# Side-chain substitutions in a nanobody directed at Leptospira toxin PIN

The target was toxin PIN from Leptospira: MKFFIDAQLPRSLVELFKKKKIEALHVEDLPNGNKTSDSEIVKYCDSNQYILVTKDFDFLDSFLLRKNPARLLIITTGNIKNRELLMLFDQFLSIIVEEFNHENWIEISNEGLIIHSDK

The starting binder was a nanobody (VHH): QVQLQESGGGLVQPGSSLRLSCAASGFTISFRFAAWVRQAPGKGPEWVSSIYLYTGGTWYATSVKGRFSISRDNPSKTLYLQMNSLRPEDSAVYYCARSRSFFLEGYYEYRGQGTQVTVSS

Predicted structure:
């Protein structure tokens, strides 16, 4: 299971995923880095079976309207310190990995972890 | 069709222990989180503890961490709360709840009728 981390999120998330033995890529690792277009990010994620991790509601709109990216982890906490964001991921990442075996849309909010389902 | 029934409450002295139980039926596999929530008179509901039923990961409110232990028995569809070192401020109606998501707040759409815990000398 592989995660793609968008430009608005810190590279230190890649290190946290690595410590938990979960593959992750930051958009800066692509040839165009942070200049990579939204459509290119979605295509890359779906072609290579990455779960897109983002704060950007444009990706949520695309997921809801066009079903791409195929799997989305959306972060709706607003502006929080990187330390606090890392603590949330440290707390929830094992559950997030388990739930993405059968769900496509998960949200990390200030109120908790939201598992979205059409069922 | 979804049913939750709490039991095991009572009147006890400070420092005592109680074990609450919750029998559950009618939930689909998508309801993989279970929780205990409590509500004291004149207060809003307070989240106490949660468990991820699939793998058994647990979470506790700061006010109960180290004193309370949440557990489950998946074959019998039963949720437990072991409450040790009880204090007067733990007095409340305790509800079990199920959800598809993990919430740190006290509101849950699916909860039982509750069981009263009173800690008093």
């Amino acid at each position: 299971m592989k995660f793609f981390i968008d430009a608005q999120l810190p590279r230190s998330l890649v290190e946290l995923f690595k410590k938990k033995k979960i593959e992750a890529l930051h958009v800066e690792d692509l040839p165009n880095g942070n200049k990579t277009s939204d459509s290119e990010i979605v295509k890359y994620c779906d072609s290579n079976q990455y779960i897109l991790v983002t704060k950007d509601f444009d990706f949520l709109d695309s997921f809801l309207l066009r079903k791409n990216p195929a799997r989305l982890l959306i972060i709706t906490t607003g502006n929080i310190k990187n330390r606090e964001l890392l603590m949330l991921f440290d707390q929830f990442l094992s559950i997030i990995v388990e739930e993405f075996n059968h769900e496509n849309w998960i949200e990390i909010s200030n109120e908790g972890l939201i598992i979205h389902s059409d069922k | 069709q979804v049913q939750l029934q709490e039991s095991g409450g009572g009147l006890v002295q400070p420092g005592s222990s109680l074990r609450l139980s919750c029998a559950a039926s009618g939930f689909t596999i998508s309801f993989r989180f279970a929780a205990w929530v409590r509500q004291a008179p004149g207060k809003g509901p307070e989240w106490v503890s949660s468990i991820y039923l699939y793998t058994g990961g647990t979470w506790y409110a700061t006010s109960v961490k180290g004193r309370f232990s949440i557990s489950r028995d998946n074959p019998s569809k039963t949720l437990y709360l072991q409450m040790n070192s009880l204090r007067p401020e733990d007095s409340a109606v305790y509800y079990c709840a199920r959800s598809r998501s993990f919430f740190l707040e006290g509101y849950y759409e699916y909860r039982g009728q509750g069981t009263q815990v009173t800690v008093s000398s």

Residues were numbered sequentially along each chain, without an antibody numbering scheme. All structures and effects on binding described here were computed, and none was measured.

The site comprised a target helix, carrying hydrophobic F92 and I95 and acidic E98 and E99, and a strand running from G112 to I115. Nearby target loops added the acidic E103 and E111. In the starting model, the binder met the helix with R32 and F33 of its first complementarity-determining region (CDR1) and Y52, Y54 and W59 of CDR2, while CDR3 lay along the strand. Each round modified the best design so far, termed the reference.

## 1. Position 104

In silico, L to W at position 104 greatly raised affinity over the starting design. This CDR3 leucine had offered only a main-chain hydrogen bond to target E111. Tryptophan kept the bond and laid its rings against target Q91, F92 and E111, suggesting that the broad indole covered surface that leucine had left open. Elsewhere, binder R100 engaged target E103 and I115, while binder W59 stopped resting on target Q91. The variant became the reference.

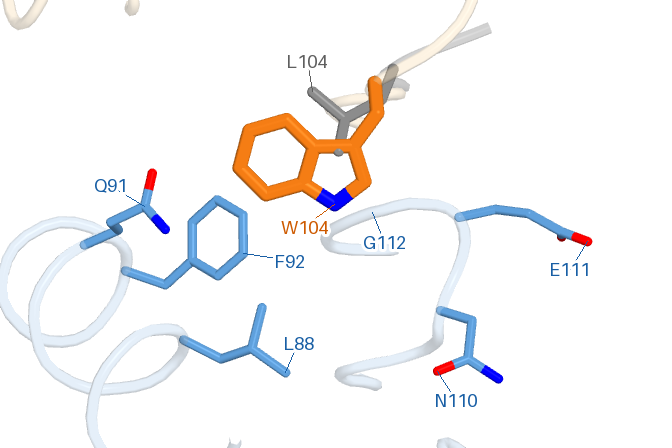
L to W at position 104, with the old side chain in gray, the new one in orange and target residues, including Q91, F92 and E111, in blue. Dashes in these pictures mark polar contacts in a single prediction; some don't hold up in repeat predictions, and the text doesn't count them.

## 2. Positions 29, 57 and 101

Together, I to P at position 29, G to V at position 57 and S to N at position 101 probably left the binder holding the target more tightly, according to the prediction. Position 29 in CDR1 made no lasting contact in either form. In CDR2, valine reached target I95, which glycine had not. In CDR3, asparagine reproduced serine's contact with target I114 and its hydrogen bond to the I115 backbone. The added hydrophobic contact was a plausible cause, but it was not tested alone. All three substitutions were carried forward.

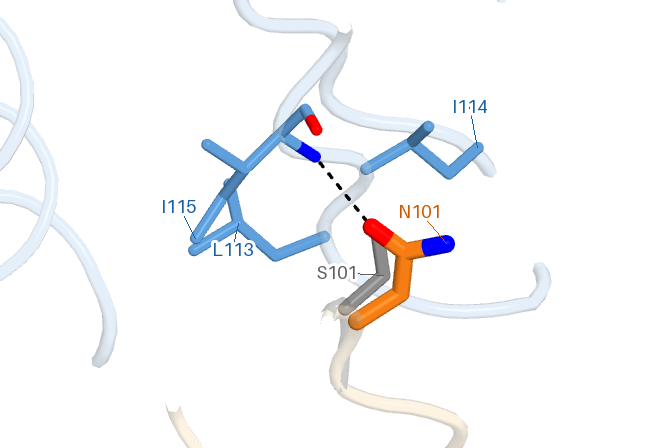
S to N at position 101, beside target L113, I114 and I115.

## 3. Position 101

What N to V at position 101 produced was much weaker predicted binding. Valine still lay against target I114, but its nonpolar side chain could not hydrogen-bond to the I115 backbone. The neighbouring binder residue R100 also lost its hold on target E103 and I115. A polar group here therefore seemed to secure this stretch of CDR3 to the strand, and asparagine was retained.

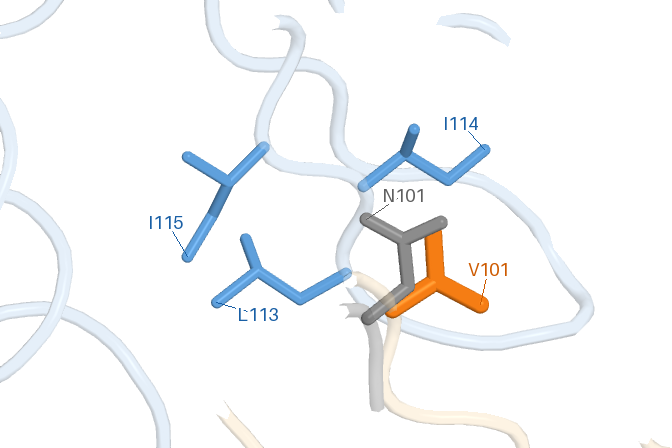
N to V at position 101, with target L113, I114 and I115.

## 4. Positions 33, 102 and 103

The combination of F to L at position 33, F to Y at position 102 and F to E at position 103 was flagged in the prediction as probably far looser than the reference. Binder F33 had contacted target I95 and I115, binder F102 target F92 and L113, and binder F103 target E111 and I114. The variant could not be placed reliably on the target. Disturbing several aromatic contacts at once may have been responsible, but no single substitution could be blamed, and none was kept.

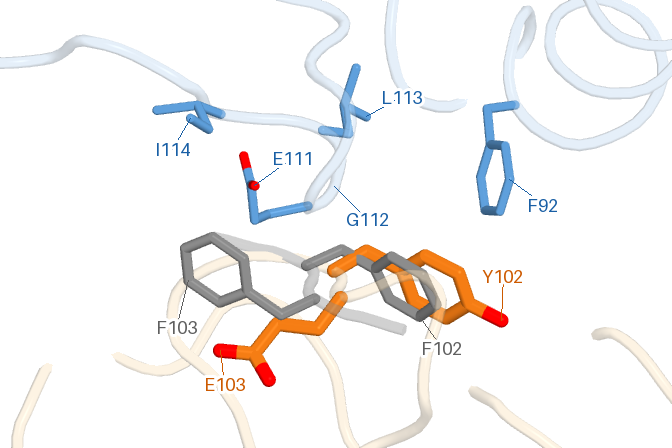
F to Y at position 102 and F to E at position 103, near target F92, E111, L113 and I114.

## 5. Position 100

Under R to E at position 100, the modelled interface became neither appreciably stronger nor weaker. This CDR3 arginine had formed a salt bridge with target E103 and both touched and hydrogen-bonded to target I115, which glutamate merely grazed. Binder R32 gained a hydrogen bond to target S117, and binder F33 lost contact with target I95. The contacts did not readily explain why charge reversal cost so little. The reference was unchanged.

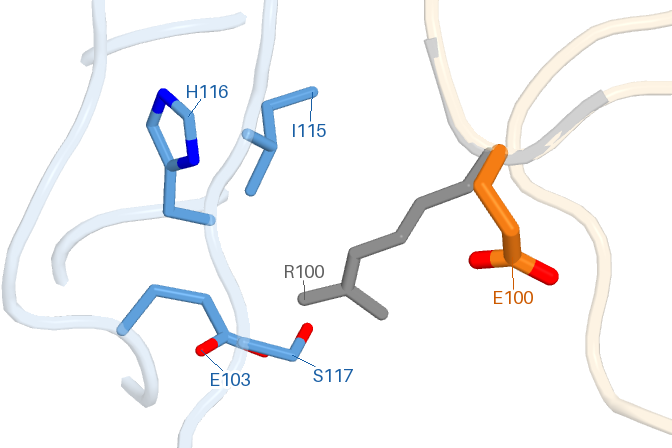
R to E at position 100, with target E103, I115, H116 and S117.

## 6. Positions 54, 100 and 104

In silico, Y to T at position 54, R to D at position 100 and W to K at position 104 jointly lowered affinity. Threonine preserved the contact with target E98, but aspartate lost arginine's bonds and only brushed target I115. Lysine gave up target Q91 and F92 and scarcely reached E111, while binder F33 left target I95. Since an acid at position 100 had just been tolerated, losing tryptophan was the likeliest cause, though an unproven one. The variant was discarded.

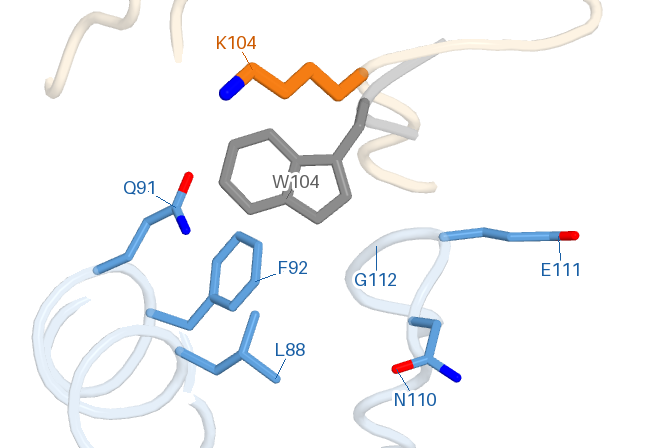
W to K at position 104, near target Q91, F92 and E111.

## 7. Position 54

As modelled, Y to R at position 54 probably left the binder attached about as tightly as before. Tyrosine had rested on target E98. Arginine kept that contact and extended from CDR2 to form a salt bridge with target E99 and a hydrogen bond with target H102. The richer contacts brought no evident benefit, perhaps because ordering and desolvating the side chain offset them. Tyrosine stayed in the reference.

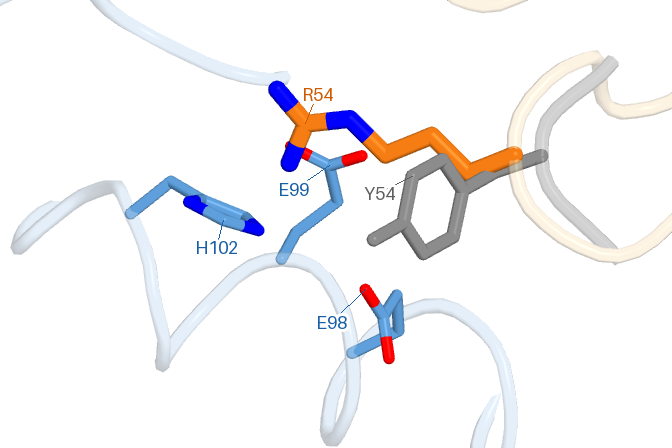
Y to R at position 54, beside target E98, E99 and H102.

## 8. Positions 32, 52 and 104

What R to S at position 32, Y to D at position 52 and W to Y at position 104 produced was far weaker computed binding. No dependable arrangement of the complex emerged. Serine could not replace arginine's salt bridges to target E99 and E103, and aspartate put negative charge where tyrosine had met target I95, E98 and E99. Both changes seemed ill suited to an acidic surface, but their effects could not be separated from that of the smaller ring at position 104. The reference stood.

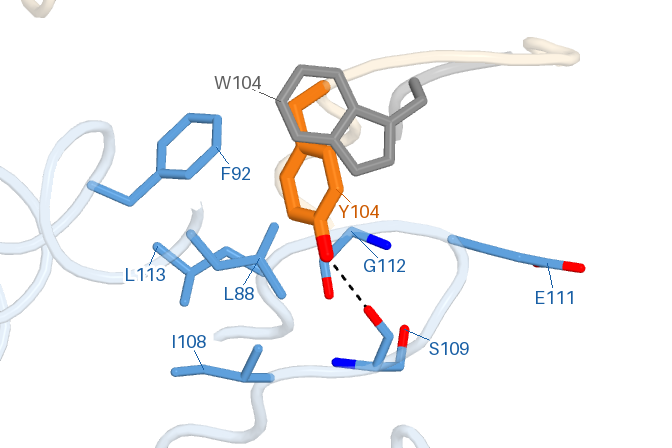
W to Y at position 104, with target L88, F92, E111 and L113.

## 9. Position 52

The prediction flagged Y to R at position 52 as probably looser than the reference. Tyrosine had spanned target I95, E98 and E99, whereas arginine engaged only E99, forming a salt bridge. The binder shifted and made new contacts through F33, W47 and W59, but its R32 lost target E99 and its V57 lost target I95. The new arginine apparently displaced an existing charge partner while sacrificing the ring's packing. It was not adopted.

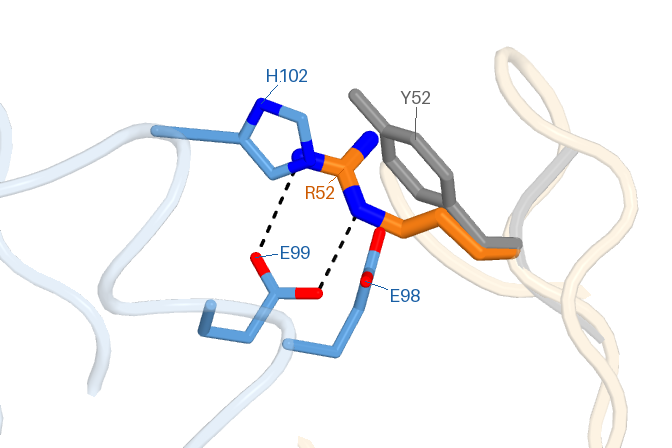
Y to R at position 52, with the old binder laid onto the new pose, near target E98, E99 and H102.

## 10. Position 52

Under Y to L at position 52, the interface was predicted to become much weaker. Leucine touched target E98 but no longer met I95 or E99. Binder V57 also left target I95, and hydrogen bonds from binder W59 to target Q91 and from binder R100 to target I115 disappeared, although binder W104 gained one to the target N110 backbone. Hydrophobicity alone thus appeared insufficient, and a flat ring might fit the helix better. Tyrosine was kept.

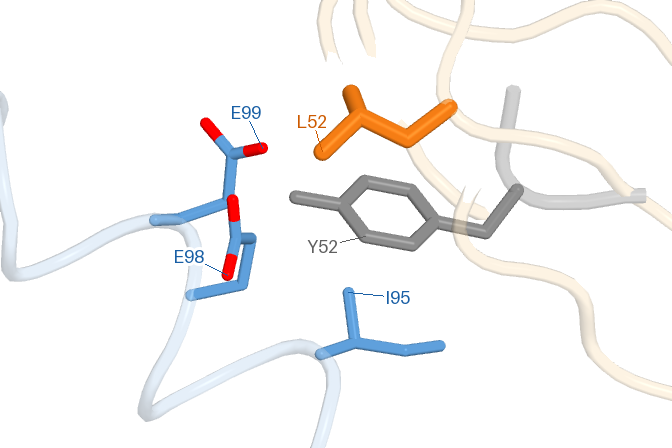
Y to L at position 52, beside target I95, E98 and E99.

## 11. Position 54

In silico, Y to K at position 54 raised affinity for the target. Lysine maintained tyrosine's contact with target E98 and added a salt bridge to it. Positive charge alone could not account for the gain, given the neutral result with arginine. The partner may have mattered, since lysine paired with target E98, whereas arginine had paired with target E99, which binder R32 already served. This variant became the reference.

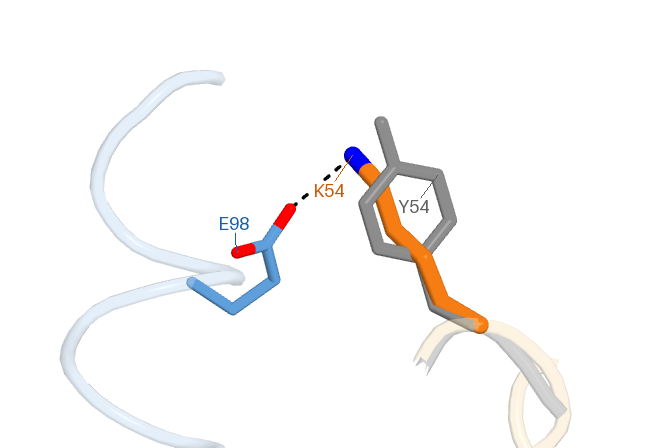
Y to K at position 54, next to target E98.

## 12. Positions 52, 103 and 104

By prediction, Y to V at position 52, F to R at position 103 and W to K at position 104 probably left the binder holding far less tightly. The original rings had covered target I95, E98 and E99 from CDR2, and target L88, Q91, F92 and E111 from CDR3. The variant's placement was too uncertain for contacts to be assigned. Extra positive charge apparently could not compensate for the combined loss of aromatic surface, and the set was dropped.

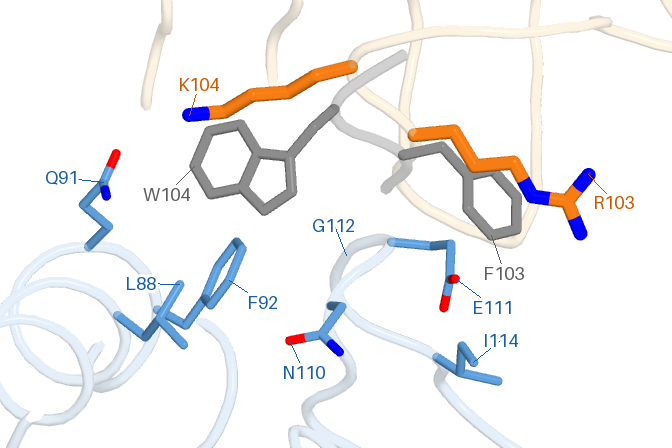
W to K at position 104 and F to R at position 103, with the variant laid onto the earlier design's pose, near target Q91, F92, E111 and I114.

## 13. Position 105

What E to N at position 105 produced was tighter predicted binding. This CDR3 glutamate had made no persistent contact, whereas asparagine hydrogen-bonded to target E111. A neutral amide can donate a hydrogen bond to a carboxylate, and removing a negative charge near an acidic residue may also have relieved repulsion. The substitution entered the reference.

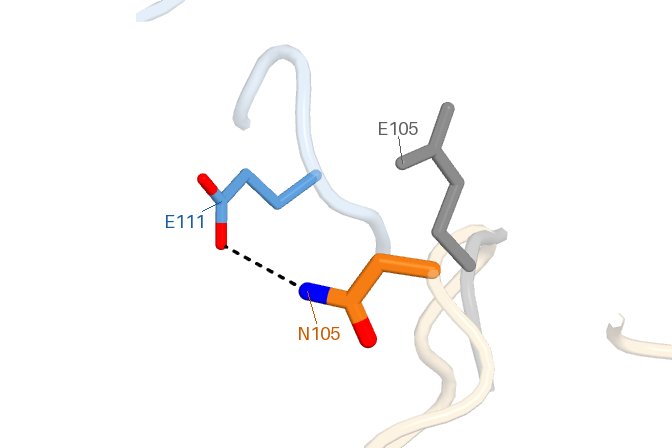
E to N at position 105, next to target E111.

## 14. Position 33

F to I at position 33 was flagged as probably looser than the reference in the computed comparison. Phenylalanine had reached from CDR1 to both target I95 on the helix and target I115 on the strand, and isoleucine held neither. Binder F102 picked up these residues and target L113, but binder Y52, V57 and W59 each lost packing against the helix. The shorter side chain seemed unable to span the same space, so phenylalanine remained.

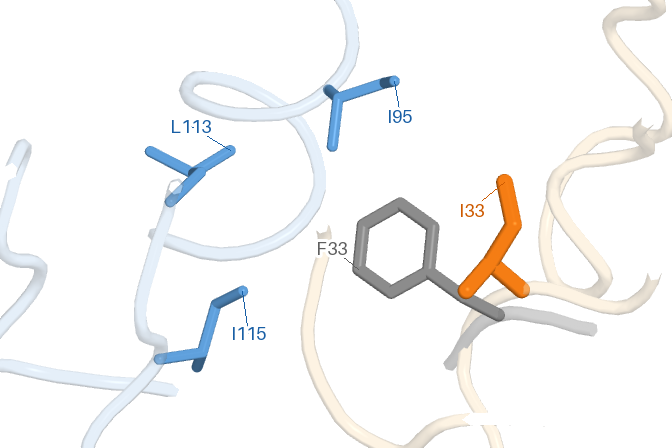
F to I at position 33, with target I95, L113 and I115.

## 15. Position 101

Under N to S at position 101, the predicted strength of the interface stayed about the same. Like asparagine, the restored serine touched target I114 and hydrogen-bonded to the I115 backbone. Set beside the valine result, this suggested that the bond mattered more than which small polar residue supplied it. It also hinted that the gain in round 2 had arisen at position 29 or 57. The reference kept asparagine.

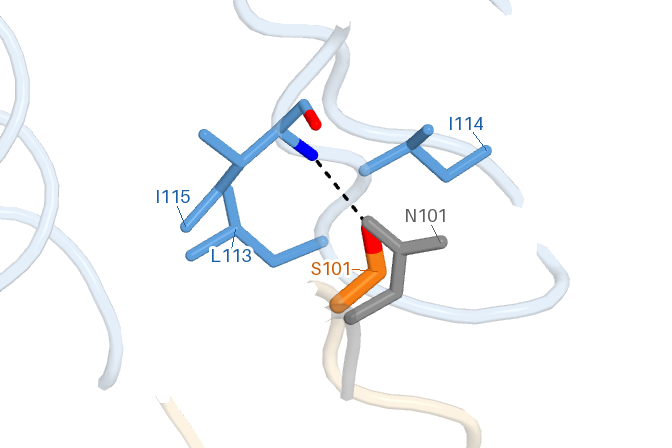
N to S at position 101, beside target L113, I114 and I115.

## 16. Positions 32, 33 and 100

In silico, R to Y at position 32, F to E at position 33 and R to L at position 100 sharply lowered affinity. Tyrosine still lay against target E99 and I115 but lacked the salt bridges to E99 and E103, and neither glutamate nor leucine kept a stable contact. Among wider rearrangements, binder N101 lost its hydrogen bond to target I115. Removing positive charges and placing an acid by a hydrophobic patch could both have contributed. The variant was set aside.

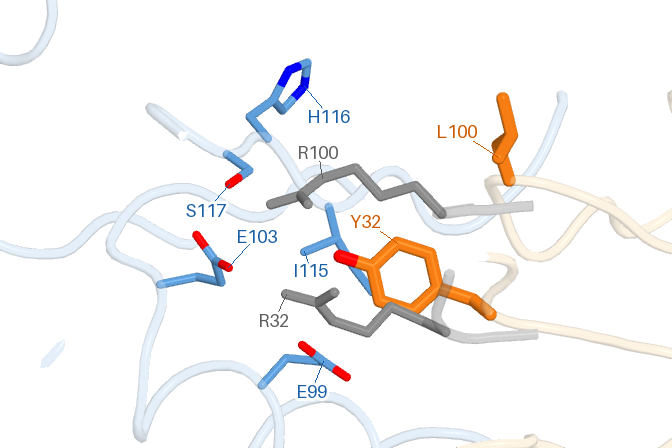
R to Y at position 32 and R to L at position 100, near target E99, E103, I115 and S117.

## 17. Position 33

In the model, F to V at position 33 probably left the binder less tightly bound. Like isoleucine, valine lost target I95 and I115, and binder F102 gained contact with target I95 and L113. Binder Y52 and V57 again lost packing, while binder K54 switched its salt bridge from target E98 to E99. The similar results implied that this position needed the reach of the ring, which was retained.

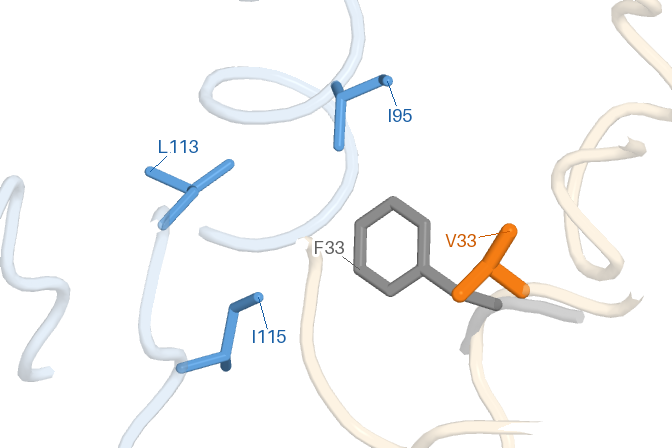
F to V at position 33, with target I95, L113 and I115.

## 18. Positions 100, 101 and 102

What R to D at position 100, N to D at position 101 and F to N at position 102 produced was much weaker modelled binding. Binder D100 paired with target K119 in place of E103, D101 made only a main-chain bond to target I115, and N102 lost target F92. The main-chain bond to target L113 passed from binder position 102 to F103, and binder W104 lost its bond to target E111. CDR3 thus appeared to have slipped along the strand, though the individual effects were unresolved. None of the substitutions was kept.

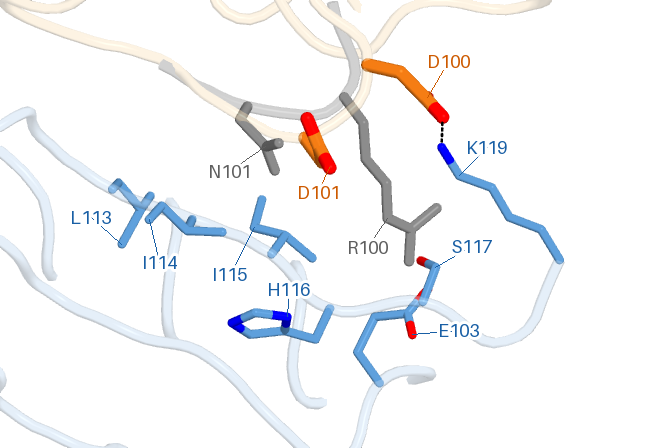
R to D at position 100 and N to D at position 101, with target E103, I114, I115 and K119.

## 19. Position 52

The prediction flagged Y to F at position 52 as probably indistinguishable from the reference. Phenylalanine lost the hydrogen bond to target E99 but still covered target I95, E98 and E99. Given the losses with arginine and leucine, the ring appeared to matter much more than the hydroxyl. The reference retained tyrosine.

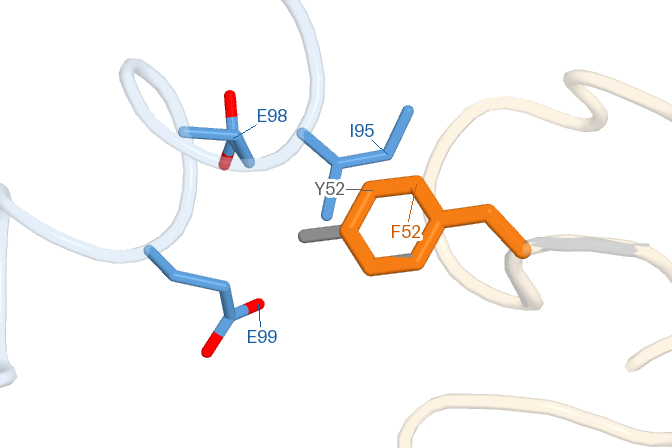
Y to F at position 52, beside target I95, E98 and E99.

## The resulting design and the preferences of the site

The best design overall was the reference established in round 13, which had a confidently modelled interface and was predicted to bind far better than the start. It carried I to P at position 29, Y to K at position 54, G to V at position 57, S to N at position 101, L to W at position 104 and E to N at position 105.

Its sequence was: QVQLQESGGGLVQPGSSLRLSCAASGFTPSFRFAAWVRQAPGKGPEWVSSIYLKTGVTWYATSVKGRFSISRDNPSKTLYLQMNSLRPEDSAVYYCARSRNFFWNGYYEYRGQGTQVTVSS

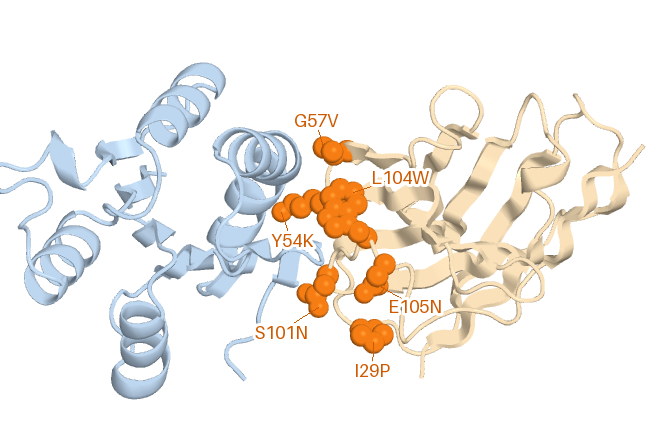
The whole final complex, with the target in pale blue, the binder in pale orange and the side chains that differ from the start as orange spheres.

The predictions favored aromatic binder residues over the target's hydrophobic surface around F92, I95 and I115: phenylalanine at position 33, tyrosine or phenylalanine at 52, and tryptophan at 104. Binder V57, W59, F102 and F103 extended the packing, although none was tested alone. Along the target strand, the favored designs preserved the main-chain pairing of CDR3 and placed a small hydrogen-bonding side chain, serine or asparagine, at position 101.

Around the target's acidic residues, the predictions favored lysine at binder position 54, facing E98, and a neutral amide at 105, facing E111. Binder R32 bridged target E99 and E103, although its contribution was never isolated, while position 100 tolerated glutamate. The changes to avoid were smaller aliphatic residues at 33, leucine or arginine at 52, valine at 101, and combinations that traded interface rings for charges. Added charge was predicted to help only where it preserved the existing packing and found a suitable partner.